A leucine sits in a loop just past a helix, a greasy side chain in a site with many polar and charged ones. It belongs to our target, a bacterial DUF1330 domain-containing protein.

Target sequence: MSSAYIIASVTVTNPEQYEDYRRLSTQAMQVHGAEVCVRGGRVEVLEGDWNPGRTVVLKFPTMEAARAFYESAEYQQAKAARLGAAVMRMVCVEGV

The binder is a 124-residue nanobody, which starts as: QVQLQESGGGLVQAGGSLRLSCAASGRTSSFLRMGWFRQAPGKEREFVAAVLGGTDNTYYADSVKGRFTISRDNAKNTVFLQMNSLKPEDTAVYYCAGVGLDEIGGRARTSEYWGKGTQVTVSS

Numbering runs sequentially along each chain and follows no antibody scheme. Every structure and outcome here is a computed prediction, untested at the bench. Swaps are always in the binder, and each variant is made from the running best and compared with it. At first that is the starting design, which has no reliable placement on the target.

Would the binder bind better or worse after G53Y and N57R, both in CDR2?

Result: Neither; predicted binding is similar. The added ring and positive charge leave the pose uncertain, and the starting design remains the running best.

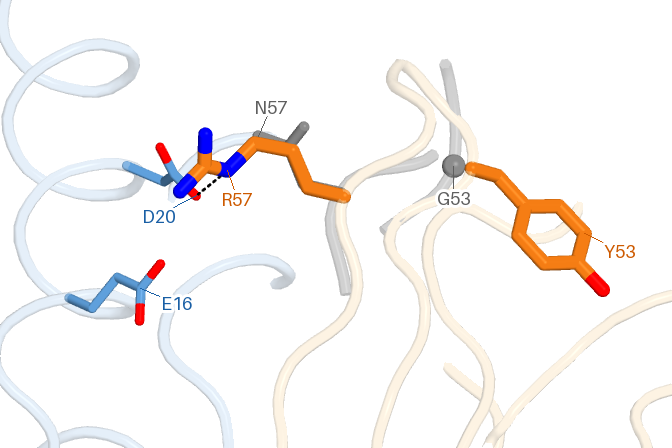
N57R and G53Y near target E16 and D20, with old side chains in gray, new ones in orange and target residues in blue. Dashes in these pictures mark polar contacts in a single prediction; the discussion ignores those that don't recur across predictions.

Rank A50E in CDR2 plus L101I in CDR3 against the running best: which binds more strongly?

Result: The running best is predicted to. One swap adds an acid and the other shifts a side-chain branch, but without a dependable pose, contacts cannot explain the decline.

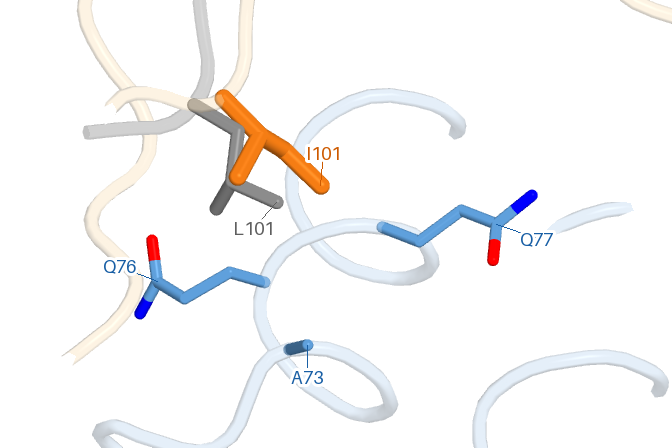
L101I beside target A73, Q76 and Q77.

Does Y59W in CDR2, with R107Y, R109K and T110V in CDR3, improve recognition of the target?

Result: No, predicted recognition worsens. The variant enlarges a ring and gives up a positive charge and the threonine hydroxyl. Neither design docks clearly enough to show what matters.

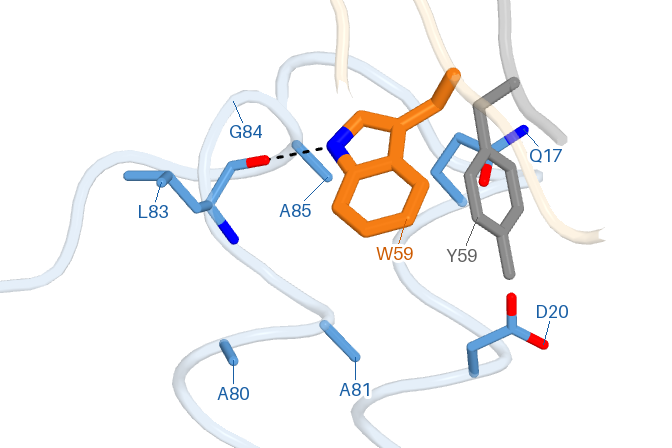
Y59W among target Q17, D20 and L83.

Would binding be better or worse after L32P and R33L in CDR1 and V99L and T110N in CDR3?

Result: Worse, by prediction. Proline restricts the backbone and might distort CDR1, though with the interface unresolved this is only a guess.

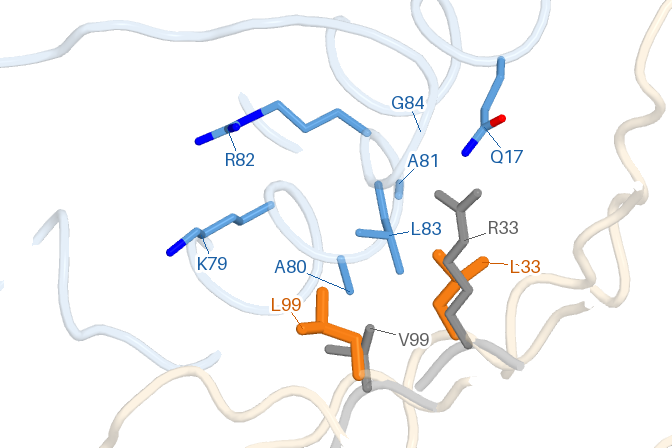
R33L and V99L near target A80, A81 and L83.

Which binds more strongly, the running best or a variant with Y59R in CDR2 and V99W, R109L and T110E in CDR3?

Result: The prediction favors the running best. CDR3 gains a bulky ring and becomes more negative, but there are still no trustworthy contacts to interpret.

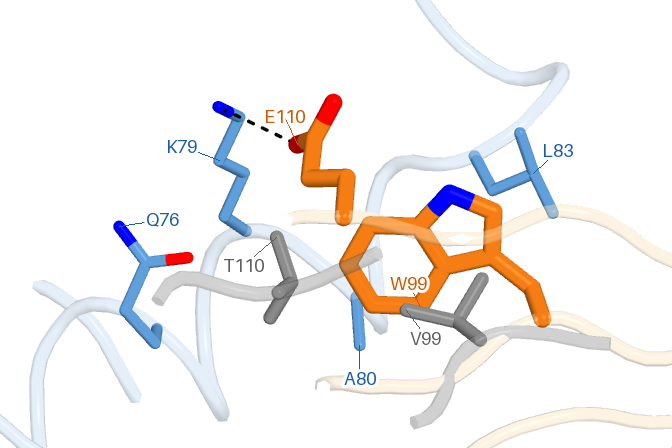
T110E and V99W with target Q76, K79, A80 and L83.

Do the CDR2 swaps A50R and N57Y confer improved recognition?

Result: No, modelled recognition declines. Both side chains grow, yet the binder finds no definite position, so the cause stays open.

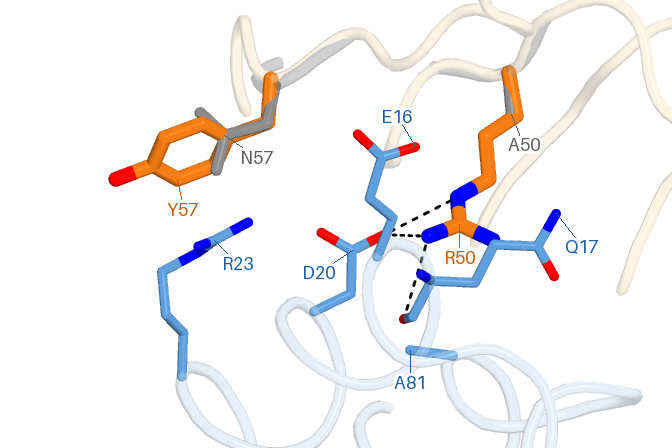
A50R and N57Y near target E16, Q17 and D20, with the old binder laid onto the new pose.

Would the binder do better or worse with R33I in CDR1, Y59T in CDR2, and R107H and A108V in CDR3?

Result: It is expected to bind worse. Shedding these arginines and the tyrosine ring leaves the placement unsettled, with no contacts to supply a reason.

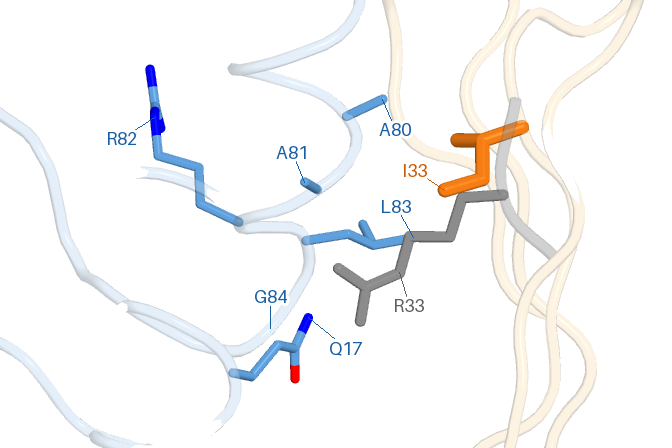
R33I beside target Q17, A80 and L83.

Rank R33A in CDR1 plus G54V in CDR2 against the running best: which binds more strongly?

Result: The variant is predicted to be far stronger, and both swaps carry forward. A defined pose appears, in which binder A33 rests against target A80 and L83, while binder V54 grazes target Q77. Trading a long, charged arginine for a methyl group plausibly lets this nonpolar patch approach. The earlier leucine and isoleucine at position 33 may be too large, but every one of these swaps comes with others, so alanine cannot take sole credit.

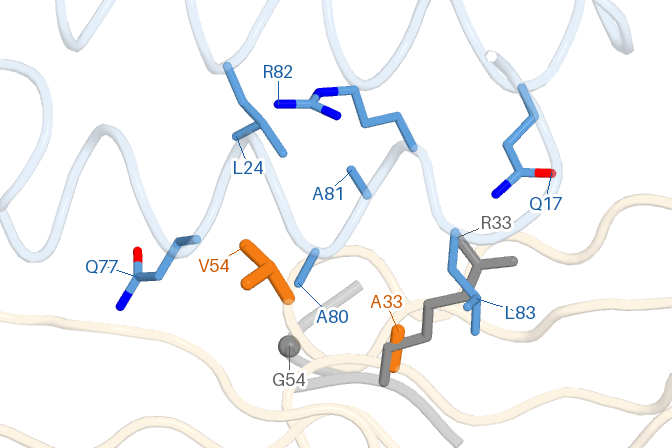
R33A and G54V with target Q77, A80 and L83.

Does recognition improve with G35Y in CDR1, L52E in CDR2, and A108E and T110I in CDR3?

Result: No, predicted recognition is far worse, and the pose becomes uncertain again. In the running best, binder L52 lies against target D20 and A81, and binder A108 shares a backbone hydrogen bond with target E71, so the new glutamates may meet like charges. Isoleucine also lacks the hydroxyl that lets binder T110 hydrogen-bond to target Q76 and K79.

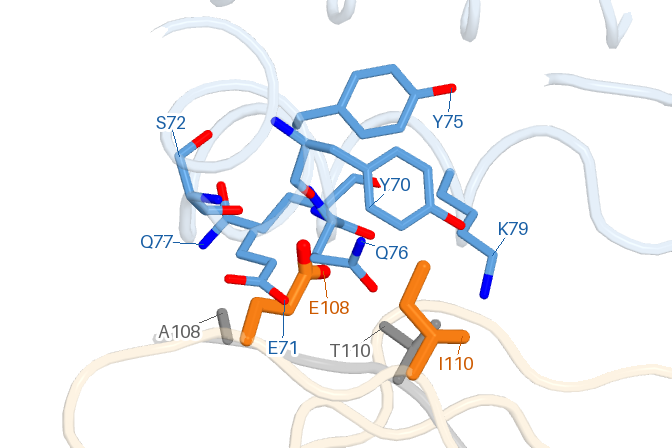
A108E and T110I near target E71, Q76 and K79, with the variant laid onto the earlier design's pose.

Would binding be better or worse after T55K in CDR2 and L101Q, E103R and R107L in CDR3?

Result: Far worse, as computed. Binder R107 forms salt bridges with target E64 and E71, whereas leucine only brushes E71. The other swapped positions lose their light contacts. Farther away, binder L32 comes off target Q77, and binder L52 and N57 lose their hold on target D20. The missing arginine is a reasonable suspect, though it is not isolated.

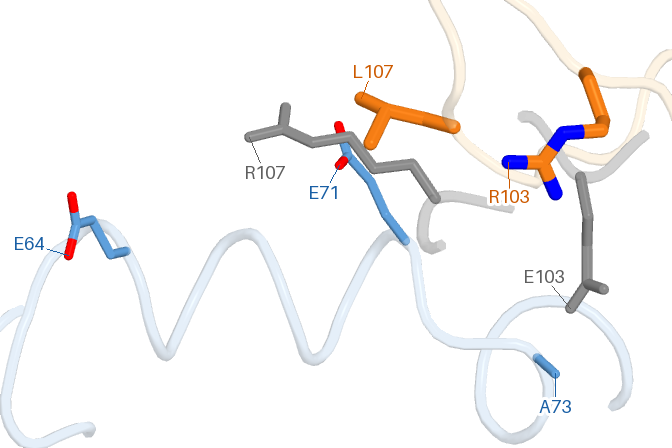
R107L and E103R with target E64, E71 and A73.

Set S29D in CDR1 plus S111H in CDR3 against the running best: which binds more strongly?

Result: The variant appears stronger in the prediction and becomes the running best. Neither position holds a consistent target contact before or after, so the contacts do not explain the gain.

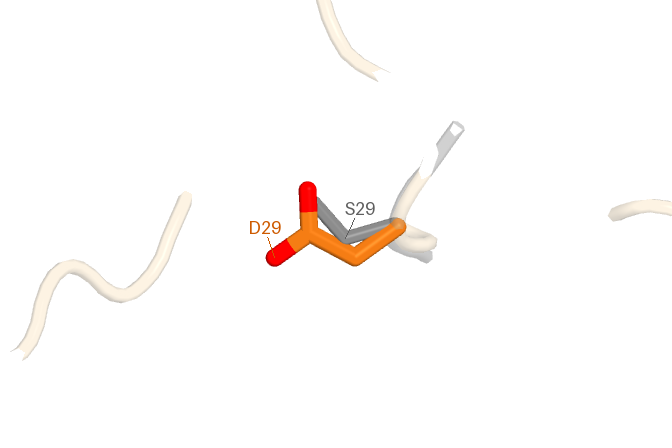
S29D, with no target residue close enough to be drawn.

Does L52R in CDR2, with L101Q, A108L and R109S in CDR3, confer improved recognition?

Result: No, modelled recognition falls sharply, and no reliable pose remains. Serine cannot reproduce the salt bridge from binder R109 to target E71, and arginine brings charge where binder L52 meets target A81. Binder L101 and A108, both against target Q76, change too. Any of these could contribute.

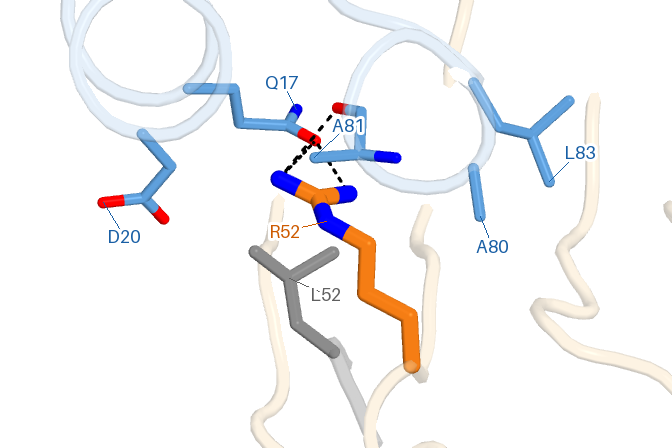
L52R near target Q17, D20 and A81.

Would the binder bind better or worse after A50N and Y59H in CDR2?

Result: Far worse, the prediction says. Binder A50 only skims target Q17 and L83, while asparagine hydrogen-bonds to Q17 and the L83 backbone. Binder H59 keeps a hydrogen bond to target D20 and still leans on Q17, but loses the tyrosine's packing against E16 and D20. New hydrogen bonds need not pay, perhaps because polar groups must give up water to form them.

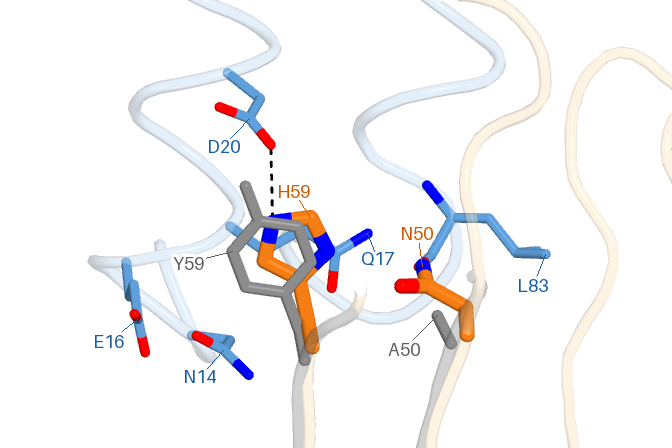
Y59H and A50N with target E16, Q17, D20 and L83.

Which binds more strongly, the running best or a variant with F31I in CDR1 and N57R in CDR2?

Result: The running best has the stronger predicted binding. Position 57 trades a hydrogen bond with target D20 for a salt bridge, but binder A33 loses its packing against target L83. Position 31 has no lasting contact either way. An attractive charge pair does not guarantee a better design.

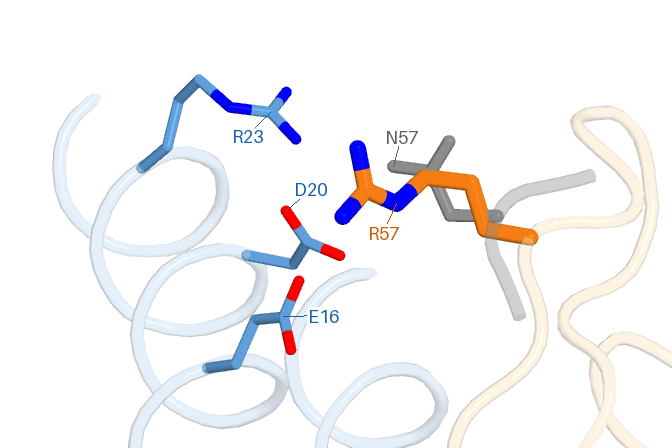
N57R beside target E16, D20 and R23.

Is recognition improved by L32I and G35L in CDR1 with L52V and T55L in CDR2?

Result: No, it is predicted to be much worse. Binder I32 keeps its contacts with target Q77 and A80. Binder L35 and E112 now press on target L83, but binder A33 loses both A80 and L83, and positions 52, 55 and 57 all lose contacts with target D20. Bulk in place of glycine 35 may wedge the surfaces apart.

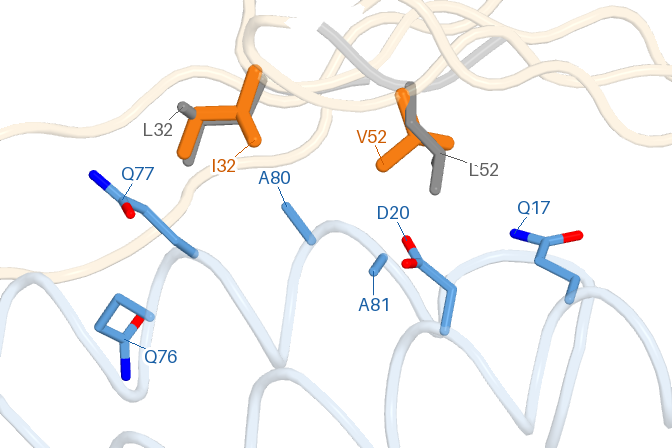
L32I and L52V near target D20, Q77, A80 and A81.

Would binding be better or worse after L52I, G53Y, T55I and N57K, all in CDR2?

Result: Better, by prediction, and all four swaps enter the running best. Where binder T55 hardly reaches target D20, isoleucine settles against D20 and L24. Binder K57 replaces a hydrogen bond to D20 with a salt bridge and packing. Binder I52 retains only target A81, and binder Y53 makes no stable contact. The added packing and charge pairing may outweigh the losses, which include binder A33 against target L83 and a salt bridge from binder K65 to target E16.

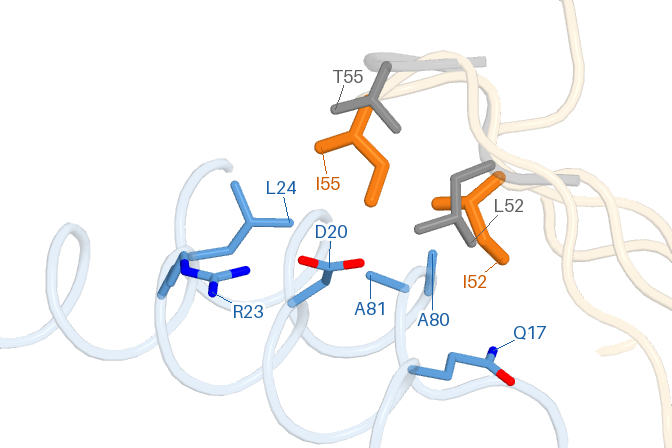
L52I and T55I with target D20, L24 and A81.

Rank the CDR3 swaps A108H and T110Y against the running best: which binds more strongly?

Result: The running best, by a wide computed margin. Binder Y110 lies against target Q76 and K79 without the threonine's hydrogen bonds. Binder H108 meets target A73 but loses the backbone bond to E71, and the salt bridge from binder R109 to E71 goes too. The larger rings seem to disrupt a close polar fit.

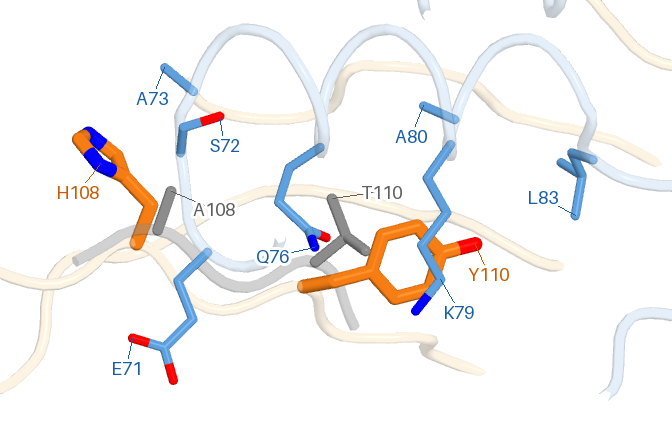
T110Y and A108H near target E71, A73, Q76 and K79.

Do L32K in CDR1 and I52R in CDR2 improve recognition?

Result: No, predicted recognition worsens. Binder K32 keeps target A80 but loses Q77, while binder R52 still reaches target A81. New contacts form with target N14, E16 and L83, yet binder V54 leaves Q77 and binder I55 leaves D20 and L24. Long, charged side chains probably suit these alanines poorly and shift CDR2.

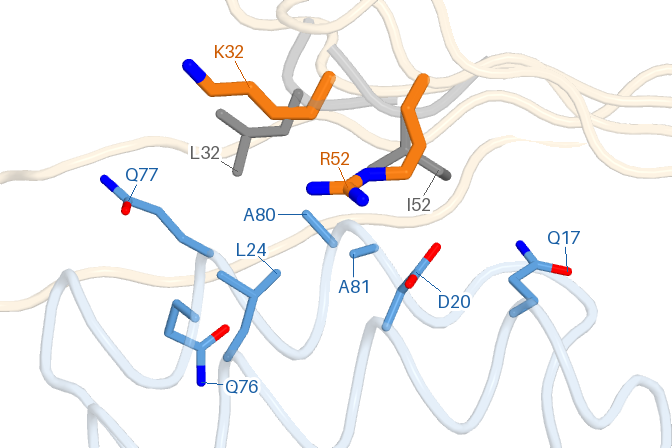
I52R and L32K with target D20, Q77, A80 and A81.

Would the binder fare better or worse after M34I and G35I in CDR1, Y59K in CDR2 and R109N in CDR3?

Result: Predicted binding is far worse. Binder N109 loses the salt bridge to target E71, and binder K59 hydrogen-bonds to target Q17 and G84 instead of D20. Position 34 loses a faint contact with target L83 as binder I35 moves against it. Meanwhile binder F37 comes off L83 and G84, and binder F47 off G84, again suggesting crowding at position 35.

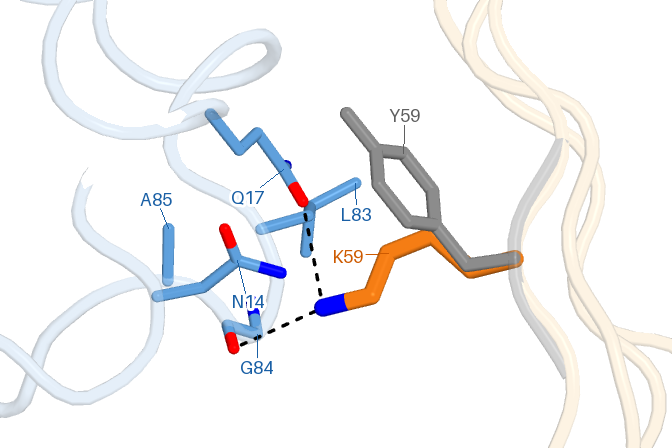
Y59K near target Q17, L83 and G84, with the old binder laid onto the new pose.

The overall best design carries S29D, R33A, L52I, G53Y, G54V, T55I, N57K and S111H. It has a confidently modelled interface and is predicted to bind far better than the start.

Its sequence: QVQLQESGGGLVQAGGSLRLSCAASGRTDSFLAMGWFRQAPGKEREFVAAVIYVIDKTYYADSVKGRFTISRDNAKNTVFLQMNSLKPEDTAVYYCAGVGLDEIGGRARTHEYWGKGTQVTVSS

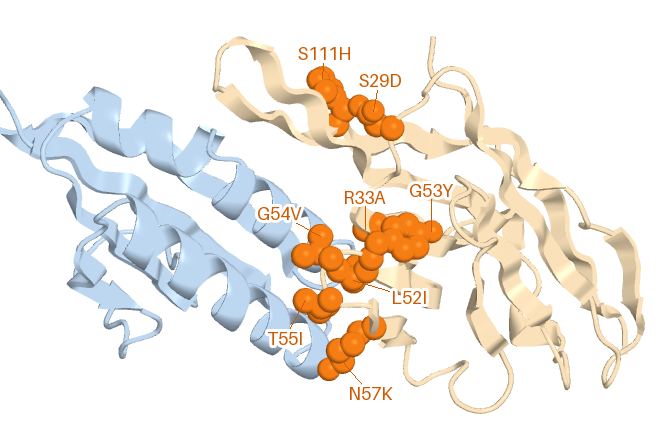
The final complex, with the target in pale blue, the binder in pale orange and side chains that differ from the start as orange spheres.

So what does this target want from a binder? Since the swaps come in groups, the preferences at single positions are inferences. Over target A80, A81, L83 and G84, the predictions favor a close nonpolar surface, supplied by binder L32, I52 and V99 and framework F37 and F47, with V54 alongside on target Q77. They also favor small residues that leave room for this patch: alanine at binder positions 33 and 50, and glycine at 35.

Around target D20, they favor polar partners backed by packing. Binder K57 provides the salt bridge, Y59 offers a hydrogen bond while resting on target Q17, and I55 extends the contact to target L24. At target E71, Q76 and K79, they favor the original CDR3 contacts: arginines at 107 and 109 for the acid, a small A108 whose backbone bonds to E71, and T110 for its hydrogen bonds.

The predictions argue against bulk at binder positions 35, 108 and 110, charge at 32 and 52, and replacing Y59 or either of those arginines. They also counsel judging each new contact by what is lost elsewhere, since a variant can gain a hydrogen bond or salt bridge and still be expected to bind worse.